Substitutions in a minibinder for dTDP-4-dehydrorhamnose 3,5-epimerase

The target was dTDP-4-dehydrorhamnose 3,5-epimerase from Pseudomonadota.

Target sequence: MKFIKCTLNDVKIIYPTVYHDKRGFFLEGFNEKKYQELLGVSGFVQDNISFSMKNVLRGMHFQKRFPQGKLVQVLYGSIYDVIVDLRKDSSTYLMWEGFHLDAREHAQLWVPPGFAHGFLTLSDSVYFTYKCTEYYRPLDECCLLWSDPEINIDWPIPNGELIVSEKDANGLFIKDFM

Starting binder sequence: MRIVVIVLRRRDGRRREDEGEADGALRVELYPLEDPDIEEALRRAEEFRRDPAVAAVLVVVRSDGPPLEPELSA

Predicted structure:
């Protein structure tokens, strides 16, 4: 297992060890002992899976009182994944970082608790999964507007129609969380 | 905005199509874009992926700040 430390505080890209043969590949997608030690977390309690078509934008999501750490992976297709540091004591507070994640590299993105998270699908079909350190809590879920002008995320907006849920299209400005 | 294409390259002459264990020794190569263009970064990433000596390619885009200096750790 190899990893890269990213610019935003505590963010990592993890590359599992991949074993190839003539049938395809095998990798250890998660190992509780290795990942808890590497990430400094007490555990993962929930796994989520989504399927999305091309030009779908989801985000920017976070939980306020019960923040989630997320171990993110694309299992099929490619996305532009974006994170925003919302931790007021962080030296990277309100900075954002975007990652082109392609399932062919098997990369896993560690998004620490206190980050907002979203993505734009780039391929025709995307199977996306993530492990959470905290349960989904619908009354604690917040949505930061993906197009917030102060955060000013640079998205590779498609030439075709962008697909955004009503909830995500009506996300709040960063100033409304401050 | 800053963009860097990060390439993980095999050092030992191993190729993507080779059977067997995971990639052994990897080298991190950084290719910052002078003109930030996400579409150009994606095109460059696909070019790198065609090289069988390339184990992984990552495009990182971020708000302005200090130069990105990622290191591969085990």

Nothing described here was measured; every structure and every outcome is a computed prediction.

Round 1. S63K + S73A + A74E ranked better than the starting design. Binder A74 had only grazed the target's N-terminus, whereas E74 lay against target K2, a plausible partner for an acidic side chain. Binder A73 kept the serine's packing and backbone hydrogen bond with target F3, and binder K63 stayed against target W96. Elsewhere, binder R62 lost contact with target T7. No substitution could be credited alone, and all three were carried forward.

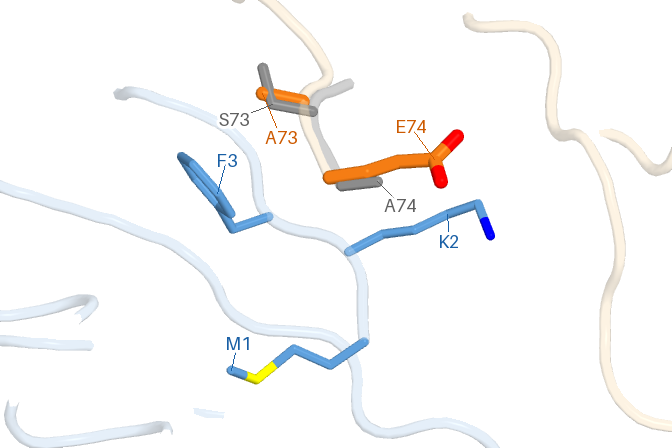
S73A and A74E beside target M1, K2 and F3, with old side chains in gray, new ones in orange and target residues in blue. Each close-up shows one of several predicted models, with close polar atoms joined by dashes; the text counts only contacts that most of the models share.

Round 2. L8V + L72P ranked far worse than the best design so far, and the binder could not be placed reliably on the target. Binder L8 had rested on target Y15, and binder L72 on target K2. Valine has less reach than leucine, while proline lacks an amide hydrogen and fits poorly in most strands. It may have disturbed the neighboring backbone bond to target F3.

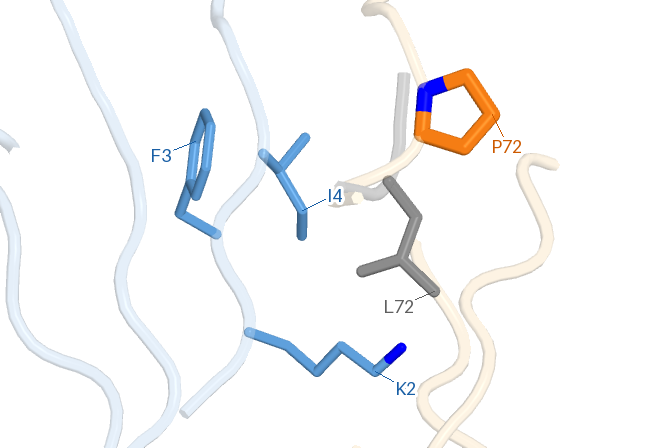
L72P near target K2, F3 and I4.

Round 3. R11A + L42F + E74A left the ranking about the same and was not kept. In the binder's helix, F42 retained the leucine's contact with target H100 and also reached target L122 and P156. Binder A74, however, gave up the packing against target K2, and position 11 had no consistent contact in either form. A gain and a loss may have canceled, or neither may have mattered much.

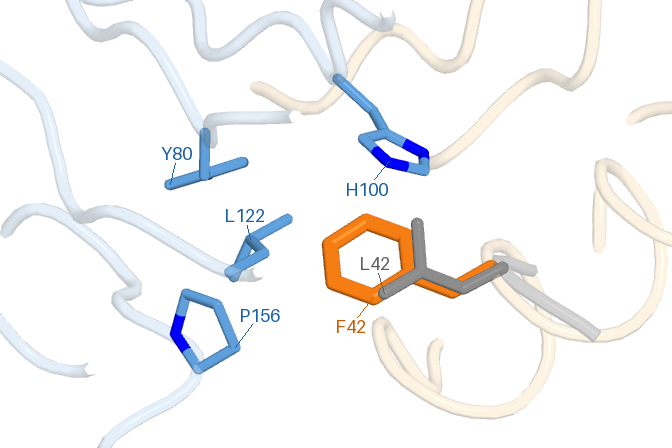
L42F among target Y80, H100, L122 and P156.

Round 4. I38V + A73G made no appreciable difference in silico, so the best design so far stood. The shorter binder V38 no longer rested on target P156. Binder G73 lost its packing against target F3 but preserved the backbone hydrogen bond, while binder E71 gained contact with target K5. This suggested that backbone pairing mattered more than side-chain packing at position 73.

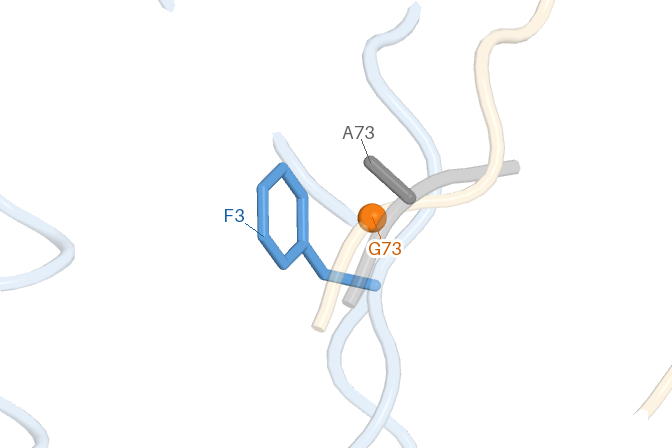
A73G beside target F3.

Round 5. L26Y + I38V + V61I was strongly disfavored by the calculation. Binder Y26 met target K2 as the leucine had, and binder V38 again lost target P156. In the binder's third strand, I61 still touched target Y80 and W96 and kept its backbone bond to target G98, but no longer packed against that glycine. Since I38V had been tolerated in round 4, added bulk at binder position 26 or 61 was the likelier cause.

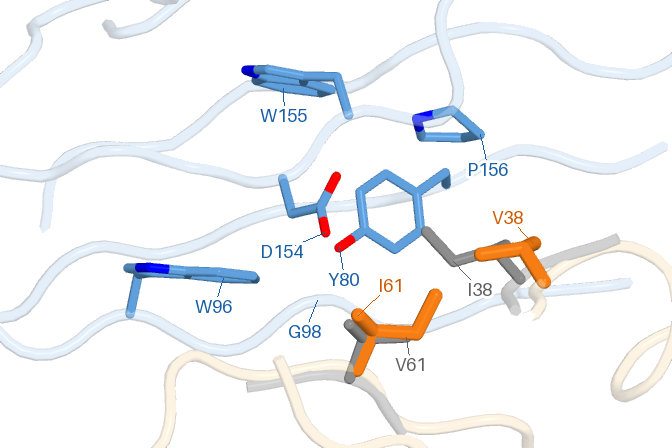
V61I and I38V with target Y80, W96, G98 and P156.

Round 6. G20Y + I38V + A55S underperformed by a wide margin in silico. Binder G20 had made a backbone hydrogen bond with target H20, which the tyrosine exchanged for packing against target Y19. Glycine allows backbone angles that other residues resist, so the loop may have lost a useful shape. Binder V38 and S55 scarcely reached the target, and binder R49 lost its packing against target D102. The separate effects remained unresolved.

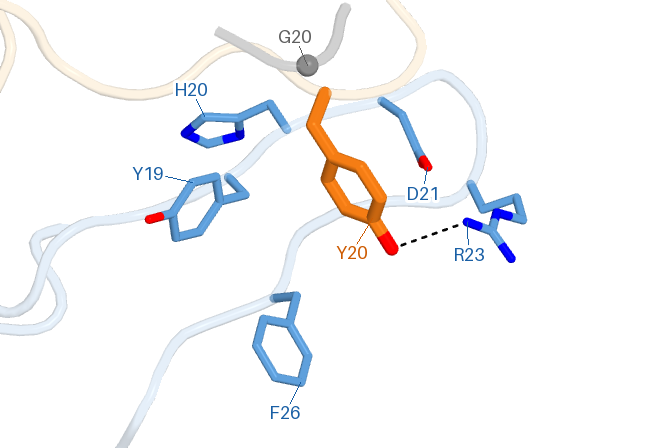
G20Y near target Y19, H20 and D21.

Round 7. L58I + V59M + K63L ranked far worse and gave no dependable model of the complex. Binder L58 had nestled against target I13 and F99, binder V59 had paired its backbone with target H100, and binder K63 had lain on target W96. All the replacements were hydrophobic, which suggested that this surface needed particular shapes as well as nonpolar character.

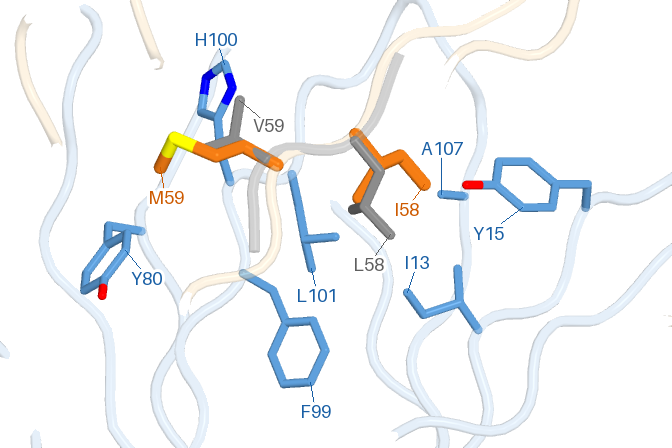
L58I and V59M with target I13, F99 and H100.

Round 8. R49K + A56L was predicted to destabilize the complex. Binder K49 kept the arginine's salt bridge to target E105 and added one to target D102, while remaining near the like charge of target R104. Binder L56 touched target Y15 and E105, just as the alanine had. These contacts did not explain the decline.

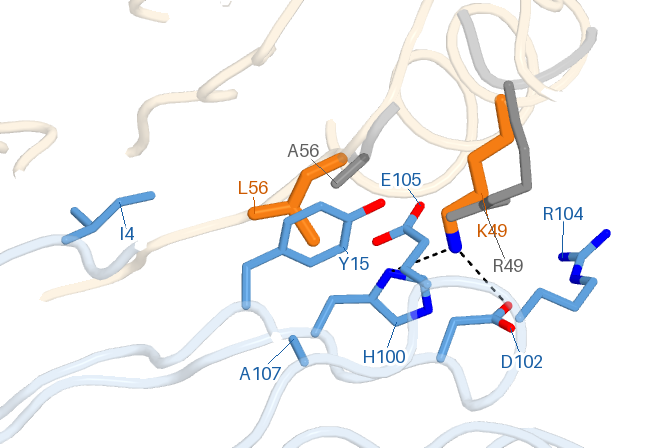
R49K and A56L with target Y15, D102, R104 and E105.

Round 9. R49D + L58N + V59D was heavily disfavored by the calculation, and no trustworthy bound arrangement emerged. Binder R49 had formed a salt bridge with target E105 and lain against target D102, acids that would be expected to repel an aspartate. The other substitutions put polar groups where binder L58 and V59 had covered target I13, F99 and H100. Charge repulsion and the cost of burying polar atoms could both have contributed.

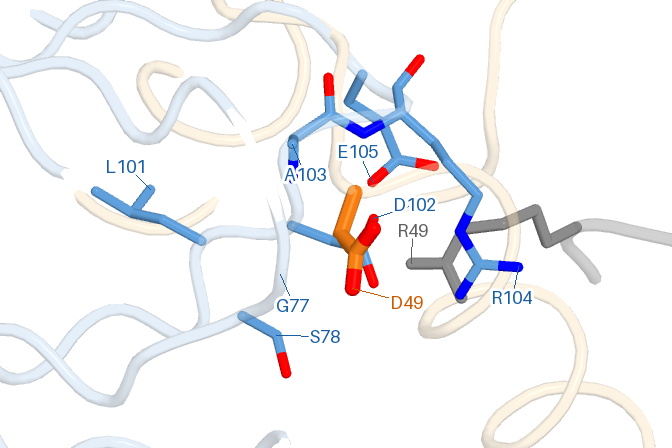
R49D near target D102, R104 and E105, with the variant laid onto the earlier design's pose.

Round 10. E19D + A22G outperformed the best design so far in silico and was carried forward. Binder E19 had touched target D21, whereas the shorter D19 settled against target H20, with hydrogen bonding that included a link between the backbones. Binder G22 largely gave up the alanine's contact with target Y19, but the adjacent binder D23 gained a salt bridge to target K2. Together, the substitutions probably let the loop seat its polar groups more favorably.

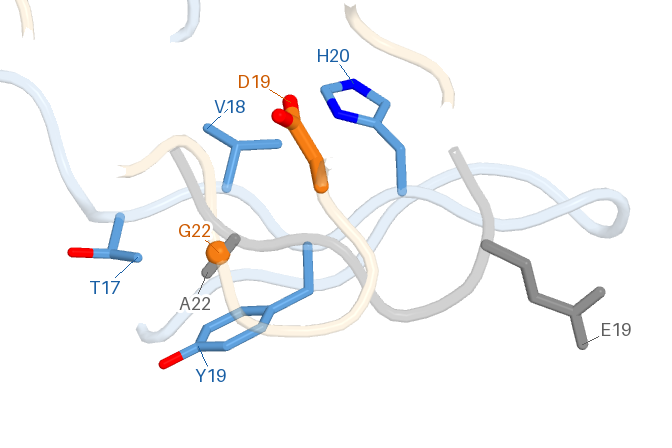
E19D and A22G beside target T17, V18, Y19 and H20, with the old binder laid onto the new pose.

Round 11. M1N + L42S + E46H was predicted to destabilize the complex severely. Binder N1 hydrogen-bonded to target D154, where the methionine had packed, and also reached target W96. In the binder's helix, however, S42 nearly lost touch with target H100, and H46 forfeited the glutamate's salt bridge to target R104. The losses along the helix probably outweighed any gain at the terminus.

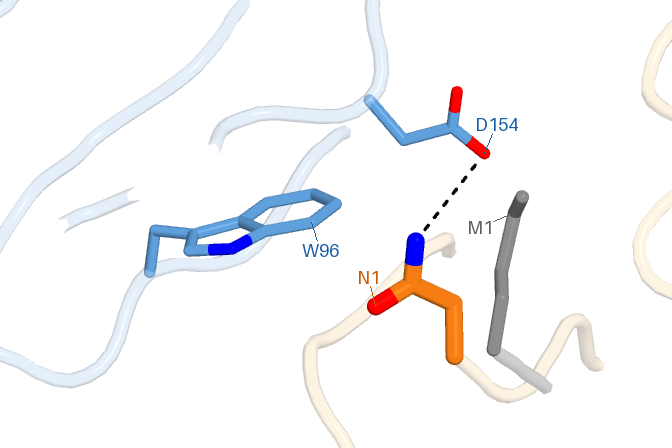
M1N with target W96 and D154.

Round 12. R16S + A73L ranked worse. Binder L73 kept the contacts with target F3 and extended to target K5, but binder S16 lost the arginine's contact with target H20. Binder D19 also lost packing and a hydrogen bond to that histidine, and the salt bridge from binder D23 to target K2 disappeared. A loosened loop was a plausible cause, though either substitution might have produced it.

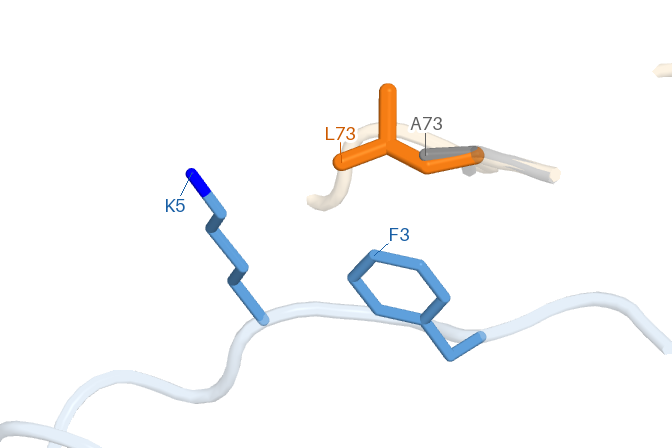
A73L beside target F3 and K5.

Round 13. V28M + L42V was favored by the calculation, and both substitutions joined the best design so far. Binder V42 preserved the leucine's contact with target H100, while binder position 28 had no persistent target contact before or after. New packing appeared elsewhere, between binder L8 and target I4 and between binder I38 and target Y80. The benefit may therefore have been indirect, arising from an adjustment within the binder's own fold.

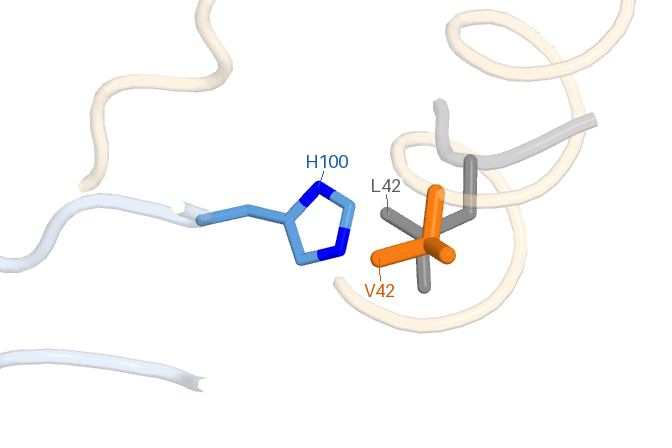
L42V beside target H100.

Round 14. V57N + R62W ranked far worse. Binder N57 formed hydrogen bonds to target E105, which the valine had only brushed, and binder W62 was as marginal to the interface as the arginine had been. Farther away, binder D19 lost its backbone bond and packing with target H20, and binder D23 lost its salt bridge to target K2. The new polar contacts apparently did not compensate.

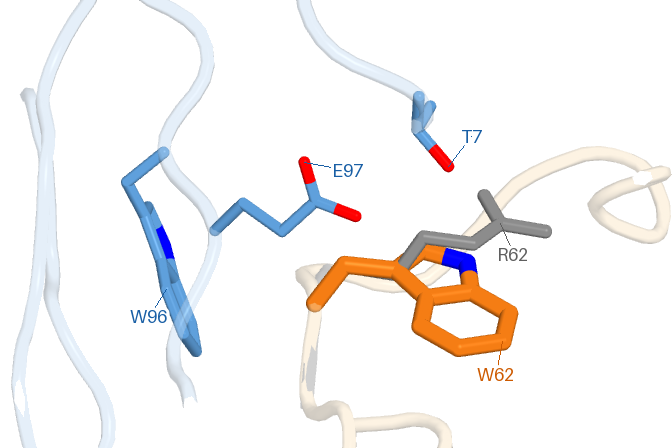
R62W near target T7, W96 and E97.

Round 15. V57R + V59Q + L72M greatly underperformed in silico, leaving the binder's placement uncertain. Binder V57 and L72 had made only glancing contacts, whereas binder V59 had both packed and paired with target H100. Valine favors strand conformations, so replacing two in the same strand may have undermined that pairing. As in rounds 7 and 9, the effect of changing binder V59 was not isolated.

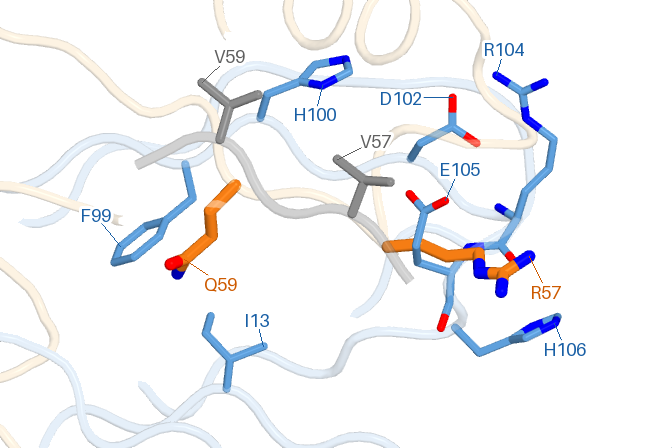
V59Q and V57R near target F99, H100 and E105, with the variant laid onto the earlier design's pose.

Round 16. R49N + A73Y was sharply disfavored by the calculation. The short, neutral binder N49 offered target E105 a hydrogen bond in place of a salt bridge, and lost the arginine's packing across target D102, R104 and E105. Binder Y73 stayed on target F3 and reached target K5, as leucine had in round 12. Again, binder D19 and D23 lost contacts with target H20 and K2. The missing charge, the added bulk or both could have been responsible.

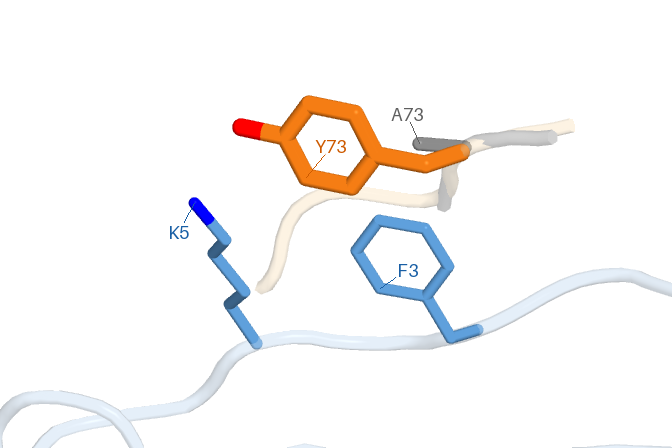
A73Y beside target F3 and K5.

Round 17. E46Y + E74F was predicted to destabilize the complex greatly. Binder Y46 lay against target H100 and hydrogen-bonded to target D102, but sacrificed the salt bridge to target R104. Binder F74 still touched target K2, now without a complementary charge. The backbone bonds from binder D19 and D23 to target H20 and V18 were also lost. Aromatic packing seemed a poor exchange for acids facing basic target residues.

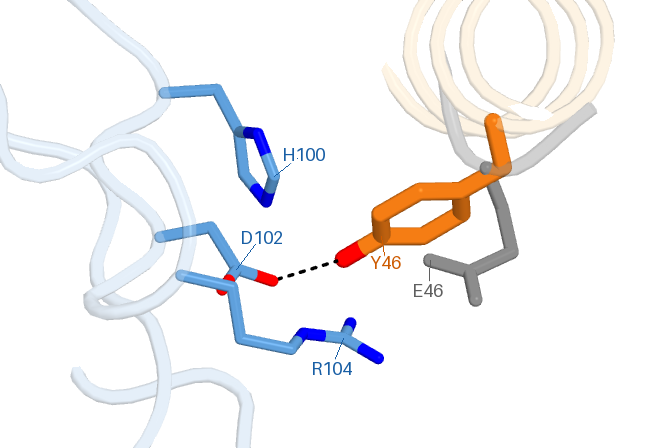
E46Y with target H100, D102 and R104.

The best design overall came from round 13. It carried E19D + A22G + V28M + L42V + S63K + S73A + A74E and ranked far better than the start, with a confidently predicted interface.

Final binder sequence: MRIVVIVLRRRDGRRREDDGEGDGALRMELYPLEDPDIEEAVRRAEEFRRDPAVAAVLVVVRKDGPPLEPELAE

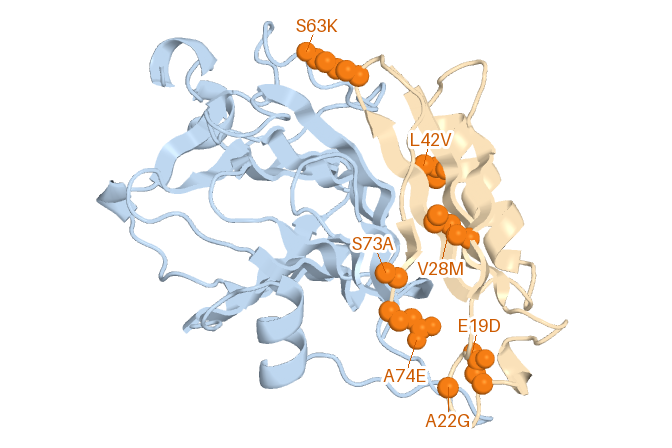
The whole final complex, with the target in pale blue, the binder in pale orange and side chains that differ from the start as orange spheres.

For this target, the predictions favored a binder that paired backbone with backbone in several places. In the binder's third strand, V59 and V61 bonded to target H100 and G98, while the hydrophobic side chains of binder L58 through V61 covered target I13, Y80, W96 and F99. In its last strand, E71 and a small residue at 73 paired with target K5 and F3, and an acidic residue at 74 lay beside target K2. A binder loop containing D19, G20, G22 and D23 paired with target H20 and V18 and formed a salt bridge to target K2. Along the binder's helix, the preferred pattern was a nonpolar residue at 42 against target H100, glutamate at 46 facing target R104, and arginine at 49 facing target E105.

The calculation disfavored designs that altered the side chains of the binder's third strand, replaced its E46, R49 or G20, or put proline at 72 or a bulky residue at 73. Because substitutions always came in groups, these position-by-position preferences remained inferences. Several designs gained local contacts and still ranked worse, often while the binder loop lost contacts with target H20 and K2, so the predictions favored keeping that loop seated over adding contacts elsewhere.